# Side-chain changes in a minibinder for a Streptosporangiaceae histidine kinase

The target was a histidine kinase from Streptosporangiaceae, possibly a single domain of it.

Target sequence: MQARDIAVKLPTVTIHDPVTRAVRVMTLARLPGLIVVDDDSRPRVVLPGTQVLRMTVPGAYQEDPALTRAIDEAHADLFWQERGELTVGDCLPHQPIKPATVALDATLLEVAALMARLRSPLVAVVDRTGILFGTITLDRLLTSMALAAPDD

Starting minibinder: SPENEEWDELLDDFERFKENPSEEMFAEMMDKYPEYEEFIEDLFFDFDPEFFLRSYAAYRRARGQ

This is the structural model for those sequences.
């Protein structure tokens, strides 16, 4: 069984997408994270859900939790409206992080090893030209490995 | 992008389904988004497994599967 056999087509985002779309996609599609692709559908970065969450919270509030307790509901509404104007690209580092990718013919063990090493809940499966073929989530990987293991 | 627009439309359709559930909506979404069949099946199963099982059985009978 190869990576292509367990990959699923899932929604992705680009650096041009609003952070609000990234959150919407992740929550509605019940994803543990997101793959950020370029205009040619090539994976640029794989974001765990906690990294998507960090995009919604300004750095000052991440460094001082007391600031979050000071915000009343009216100010919180304006705060979230302003964060909705940022793009995914606005929140990523300037230097690209090598995305968590595997080839179509990667084995389940190779996928598992990559997820464990990178502590990533999902990986991108790419074809020979680097274009996204599909996605493997941790849940789908573990299910596939359990079904493949029952013999002895 | 056109793929993102299709995904956004799919998610909008599912939100409308959740507001007014109907068994016809599963079949309509499967027919409308043939490239995303596995995703749609998972989405409906996670929402309501019993509803999904009935809708999927009816969908398969209608298509001779």
């Amino acid at each position: 069984m190869q990576a292509r056999d367990i990959a699923v087509k899932l929604p992705t985002v680009t650096i041009h997408d609003p952070v609000t779309r990234a959150v919407r996609v992740m929550t509605l599609a019940r994803l543990p994270g997101l793959i950020v692709v370029d205009d040619d559908s090539r994976p640029r970065v794989v974001l765990p859900g906690t990294q998507v969450l960090r995009m919604t919270v300004p750095g000052a509030y991440q460094e001082d939790p007391a600031l979050t307790r000071a915000i009343d509901e009216a100010h919180a509404d304006l705060f979230w409206q302003e964060r909705g104007e940022l793009t995914v690209g606005d929140c990523l580092p300037h230097q690209p992080i090598k995305p968590a990718t595997v080839a179509l013919d990667a084995t389940l063990l190779e996928v598992a090893a990559l997820m464990a090493r990178l502590r990533s809940p999902l990986v991108a499966v790419v074809d020979r030209t680097g274009i996204l073929f599909g996605t493997i989530t941790l849940d789908r990987l573990l299910t596939s490995m359990a079904l493949a293991a029952p013999d002895d | 992008s056109p793929e993102n627009e299709e995904w956004d439309e799919l998610l909008d359709d599912f939100e409308r389904f959740k507001e007014n559930p109907s068994e016809e909506m599963f079949a309509e979404m499967m027919d409308k988004y043939p490239e995303y069949e596995e995703f749609i099946e998972d989405l409906f199963f996670d929402f309501d497994p019993e509803f999904f099982l009935r809708s999927y059985a009816a969908y398969r009978r209608a298509r001779g599967q």

All structures and binding outcomes here were predicted by computer, and none was measured.

## Helix 1 and helix 3

Where W7Q+D46Q+A57P was made, the binder's predicted affinity climbed far above that of the starting design. In helix 1, W7 had lain against target K9, L10 and P11. The smaller Q7 still touched P11 and formed hydrogen bonds to the target's T12 backbone and R21, while binder E3 gained a salt bridge to K9 and a hydrogen bond to S41. In helix 3, Q46 stayed against target R30 without the former salt bridge, and P57 in helix 4 made no lasting contact. The new polar bonds were a plausible cause, though this variant could not separate the changes. It became the reference, the design on which further changes were made and judged.

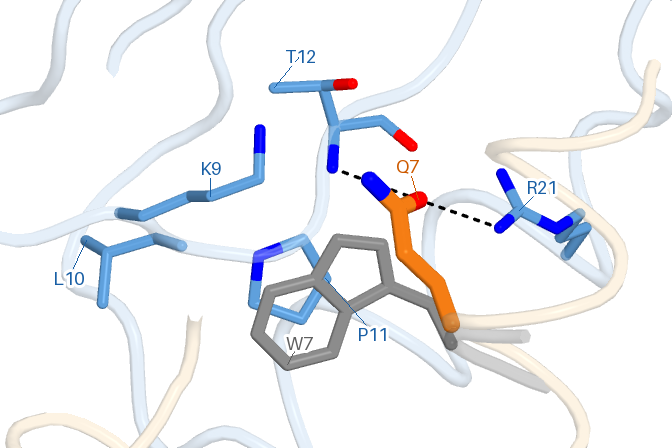
W7Q beside target K9, L10, P11, T12 and R21, with the old side chain gray, the new one orange and target residues blue. The close-ups each come from a single predicted structure, whose polar contacts are dashed; the text counts only contacts that most of the models share.

The E35R+D42E form was predicted to perform on a par with the reference. Binder loop residue 35 still rested against target K9, although arginine brought like charges together. In helix 3, the longer E42 preserved the salt bridge to target R140. Neither change was kept.

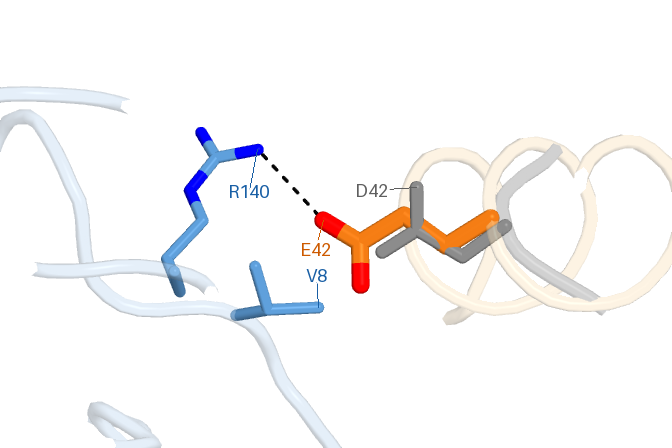
D42E with target V8 and R140.

Predicted engagement of the target by the N4M+D8N+F39I variant waned sharply, and no reliable bound structure emerged. In the reference, N4 had hydrogen-bonded to target D17, D8 had paired with target R21 and R24, and F39 had covered target L10, P11 and A29. Losing the charge at 8 or the broad aromatic ring at 39 could each have been costly.

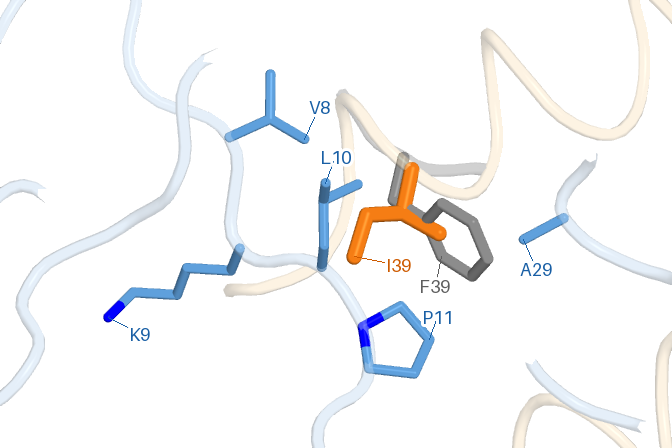
F39I with target V8, K9, L10, P11 and A29.

With E41R, computed affinity rose. Neither glutamate nor arginine at this helix 3 position touched the target consistently, so the contacts did not explain the gain. R41 was carried into the new reference.

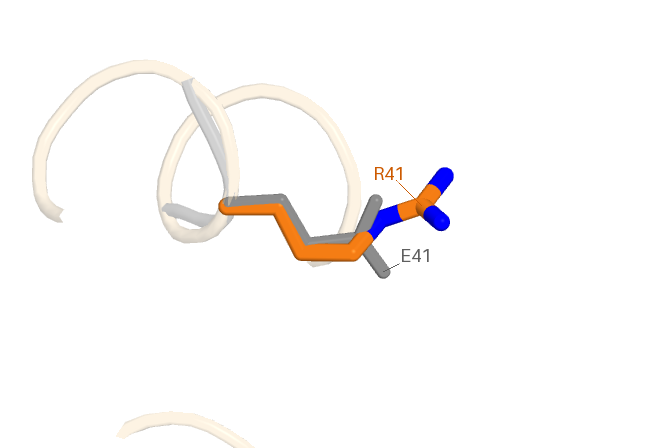
E41R, with no target residue near enough to draw.

## The faces against target L28 and R21

The L11F+F14K form performed far worse than the reference in the prediction. Binder L11 had fitted against target V25 and L28, and phenylalanine also reached P11 and A29. Binder F14 had only grazed L28, whereas K14 hydrogen-bonded to its backbone. However, binder D12 lost its salt bridge to target R24, and binder E15 and L43 lost touch with L28 and A29, respectively. The larger ring may have disturbed the surrounding fit.

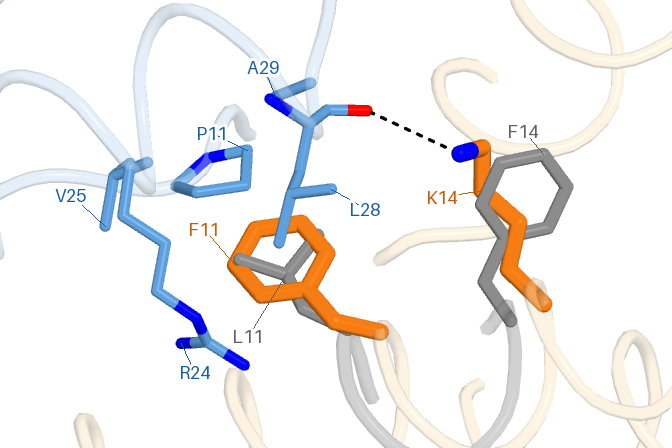
L11F+F14K with target P11, R24, V25, L28 and A29.

Modelled engagement by the D8G+E35M+Q46S variant fell steeply. M35 still met target K9 and S46 still met target R30, adding a backbone hydrogen bond. G8, however, could not form the salt bridge to target R21, and binder N4 and Q7 also lost their contacts with that arginine. Glycine both removes the charge and tends to destabilize helices, making it the likeliest, though unproven, cause.

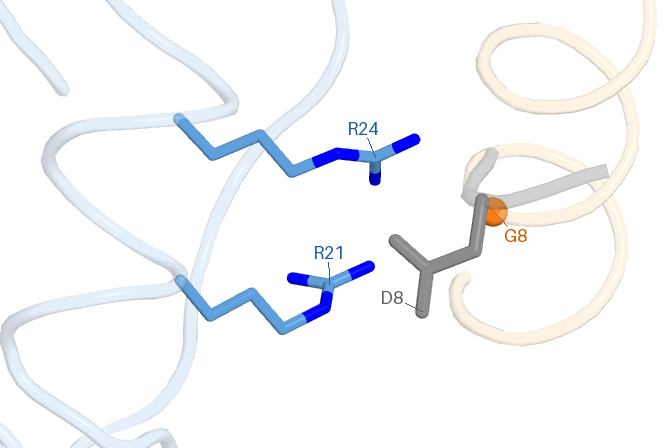
D8G with target R21 and R24.

Where L11E+E38T was made, predicted affinity dropped a long way, leaving no dependable binding position. Glutamate put a charge where leucine had met the nonpolar target V25 and L28. Threonine in helix 3 removed the acid that had touched target V8 and paired with R140. Either loss could have undermined the interface.

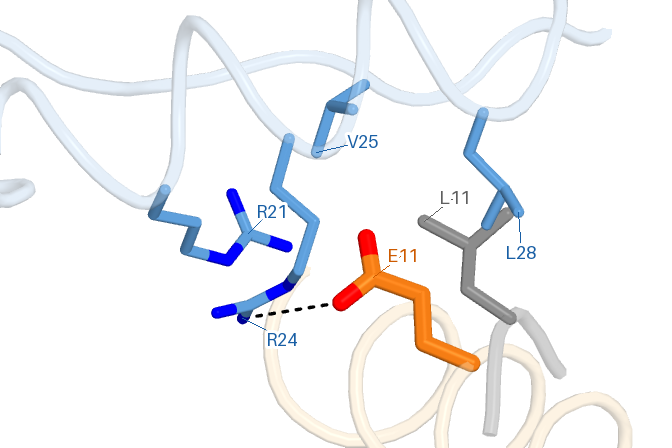
L11E with target R21, R24, V25 and L28.

## Outward positions in helices 4 and 3

The Y59W form was computed to perform about as well as the reference. Neither aromatic side chain in helix 4 made sustained contact with the target, consistent with the small effect. Y59 was retained.

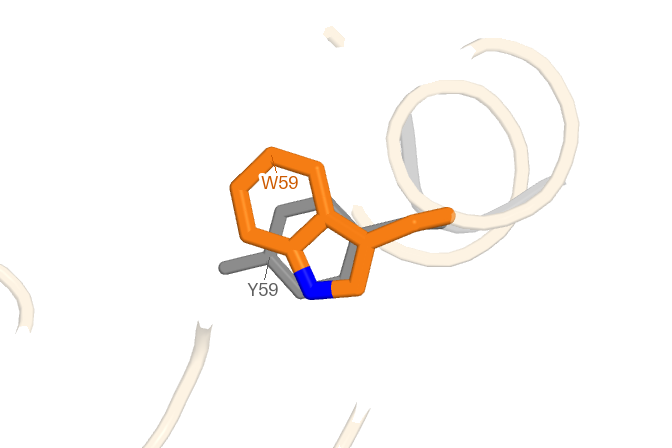
Y59W, with no target residue near enough to draw.

Predicted engagement by the F45R variant persisted essentially unchanged. Replacing an aromatic ring with a positive charge is a drastic change, but neither residue at this helix 3 position contacted the target steadily. The reference kept F45.

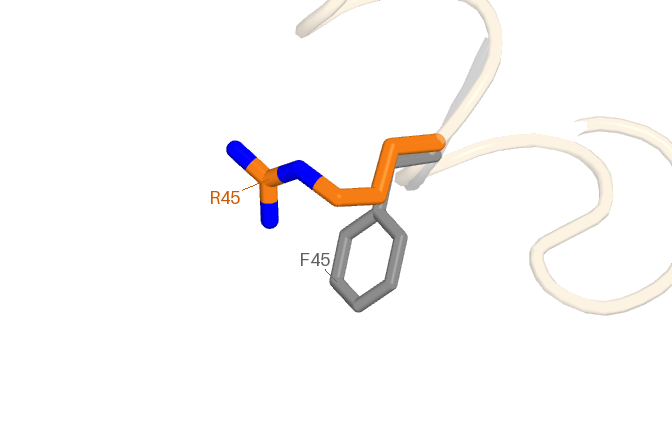
F45R, with no target residue near enough to draw.

## Helix 1 and the loop before helix 3

When N4M was made alone, modelled affinity was preserved. Methionine gave up the hydrogen bond to target D17 but lay against target T12, T14 and R21, perhaps an even exchange. This suggested that the earlier loss with N4M+D8N+F39I owed more to the other two changes. N4 remained in the reference.

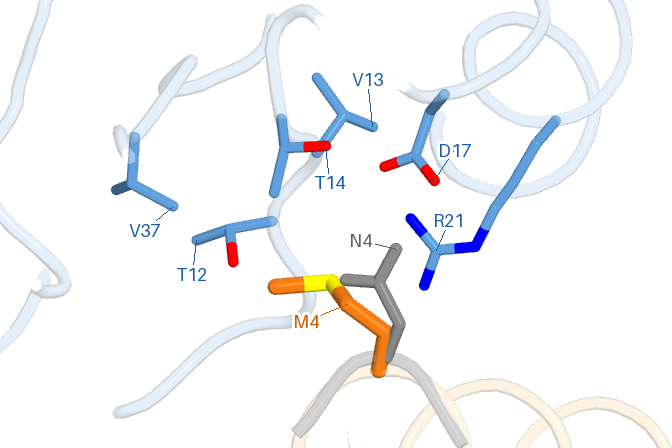
N4M with target T12, T14, D17 and R21.

The E3N+N4K+Y36A form was predicted to perform far below the reference. K4 formed a salt bridge to target D17, but N3 lost the bonds to target K9 and S41, and A36 no longer reached K9 and L10 as the loop tyrosine had. The binder shifted, separating its Q7 from target R21 and its L11 from V25. The new charge pair apparently could not compensate for the loosened hold around K9.

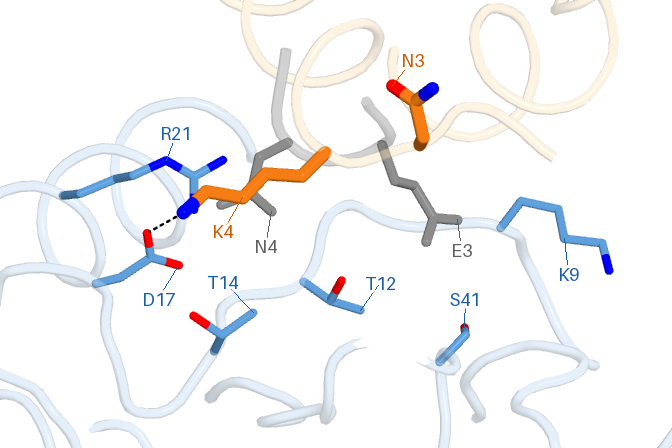
E3N+N4K with target K9, D17, R21 and S41.

Computed engagement by the E35K+Y36E+Q46S variant weakened greatly, and the model could not place it with confidence. K35 introduced a like charge near target K9, E36 replaced the ring that had rested on K9 and L10, and S46 shortened the side chain facing R30. Since a positive residue at 35 had been tolerated earlier, suspicion fell on Y36E and Q46S, each at a position altered in another poor variant.

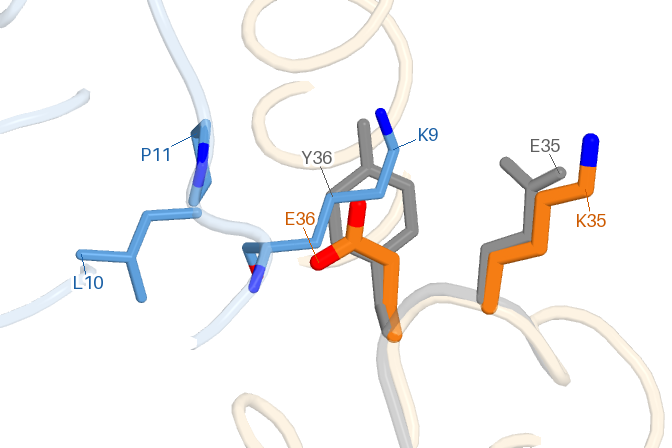
Y36E+E35K laid onto the earlier design's pose, with target K9, L10 and P11.

Where L11S+D12M was made, predicted affinity fell heavily. The small, polar serine lost the nonpolar contact with target V25 and L28, and methionine lost the salt bridge to R24. The binder adopted a different position, in which neither residue held the target. All replacements of binder L11 had now fared badly, although always alongside another change.

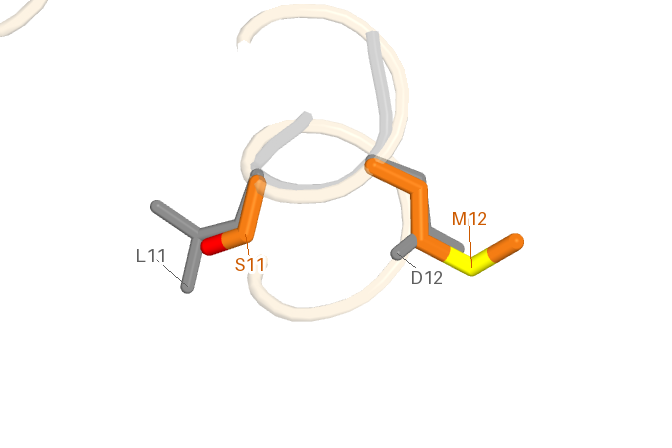
L11S+D12M with the old binder laid onto the new pose, and no target residue near enough to draw.

## The site around target T12 and R21

The N4D+Q7L+E35D form performed much worse than the reference in the model, with no convincing bound arrangement. D4 put an acid where asparagine had bonded to the acidic target D17, inviting repulsion. Leucine could not reproduce the hydrogen bonds from Q7 to target T12 and R21. D35 merely shortened the acid beside target K9, so the helix 1 changes were the more probable causes.

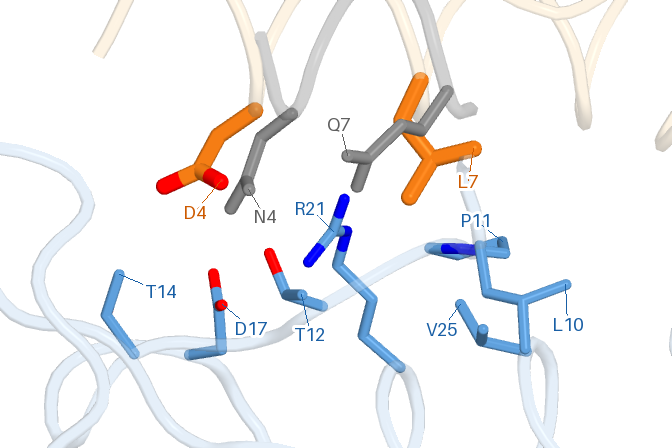
Q7L+N4D with target P11, T12, D17 and R21.

Predicted engagement by the N4Q+M29I variant intensified. The longer Q4 exchanged the hydrogen bond to target D17 for one to T12, lay against T14 and R21, and added a backbone hydrogen bond with R21. Binder Y36 lost contact with target L10. Position 29 in helix 2 stayed clear of the target, which pointed to Q4 without excluding an indirect effect of I29. Both changes entered the reference.

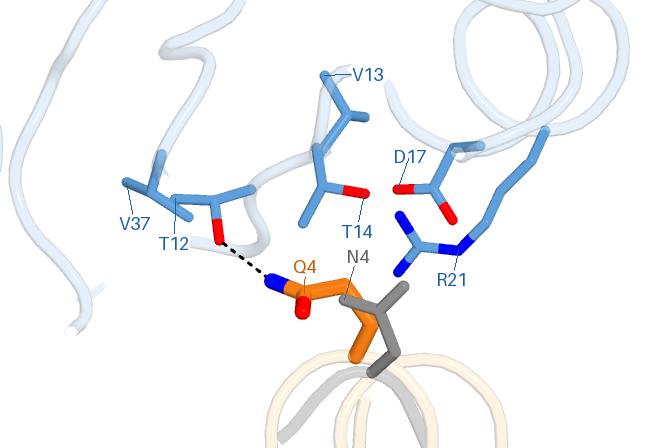
N4Q with target T12, T14, D17 and R21.

With Q7Y, computed affinity declined sharply and no trustworthy complex was obtained. Glutamine had touched target P11 while bonding to the T12 backbone and R21. Tyrosine can also form hydrogen bonds, but its bulky, rigid ring probably could not present its hydroxyl to the same partners.

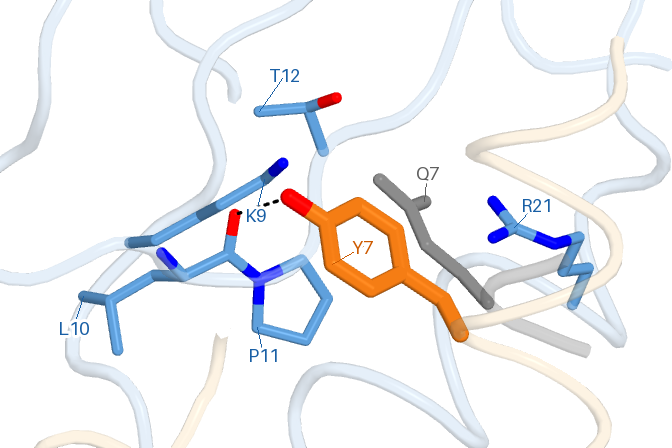
Q7Y with target K9, L10, P11, T12 and R21.

The Q7W form was predicted to perform far worse than the reference. The restored tryptophan again lay against target K9, L10 and P11, but the hydrogen bonds from position 7 disappeared, as did the salt bridge from binder E3 to K9. A new bond from binder Q4 to target R21 did not offset this. This single reversal supported W7Q as a major contributor to the first variant's gain.

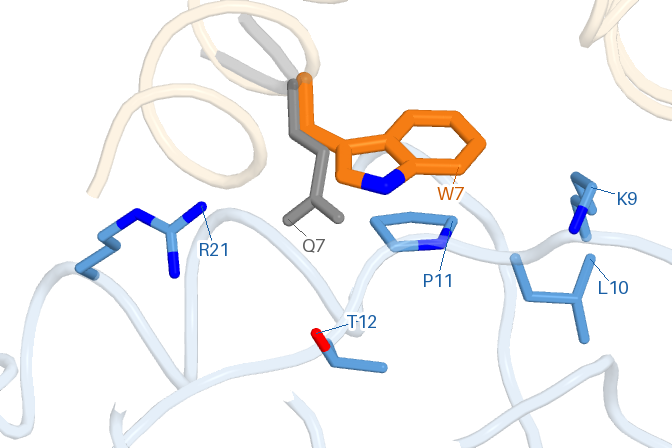
Q7W with target K9, L10, P11, T12 and R21.

## The interface as a whole

The best design carried N4Q+W7Q+M29I+E41R+D46Q+A57P. It had a confidently modelled interface and was predicted to bind far better than the starting design.

Final minibinder: SPEQEEQDELLDDFERFKENPSEEMFAEIMDKYPEYEEFIRDLFFQFDPEFFLRSYPAYRRARGQ

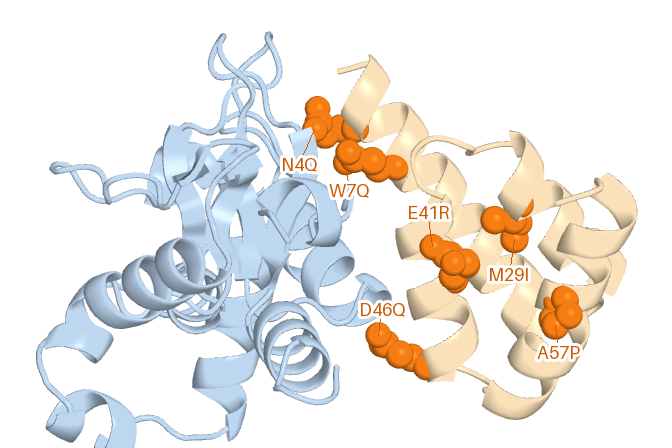
The final complex, with the target pale blue, the binder pale orange and the side chains that differ from the start as orange spheres.

The predictions favored a polar start to helix 1. The clearest preference was for glutamine at binder position 7, bonding to the target's T12 backbone and R21, over either aromatic residue tried. Position 4 accepted asparagine or methionine, and glutamine accompanied a further gain.

Mostly from combined changes, the predictions also favored acids at binder positions 3, 8, 12 and 38, facing target K9, R21, R24 and R140, respectively. Nonpolar contact came from binder L11 against target V25 and L28, Y36 beside K9, and F39 over L10, P11 and A29. Binder Q46 met target R30 without needing a charge. R41 helped for no visible reason, while positions 45 and 59 tolerated the changes tried.

The predictions argued for avoiding aromatic rings at 7 and, less certainly, removing those acids, making position 11 bulkier or polar, or losing the rings at 36 and 39. Added contacts did not appear to help when they came at the expense of this arrangement.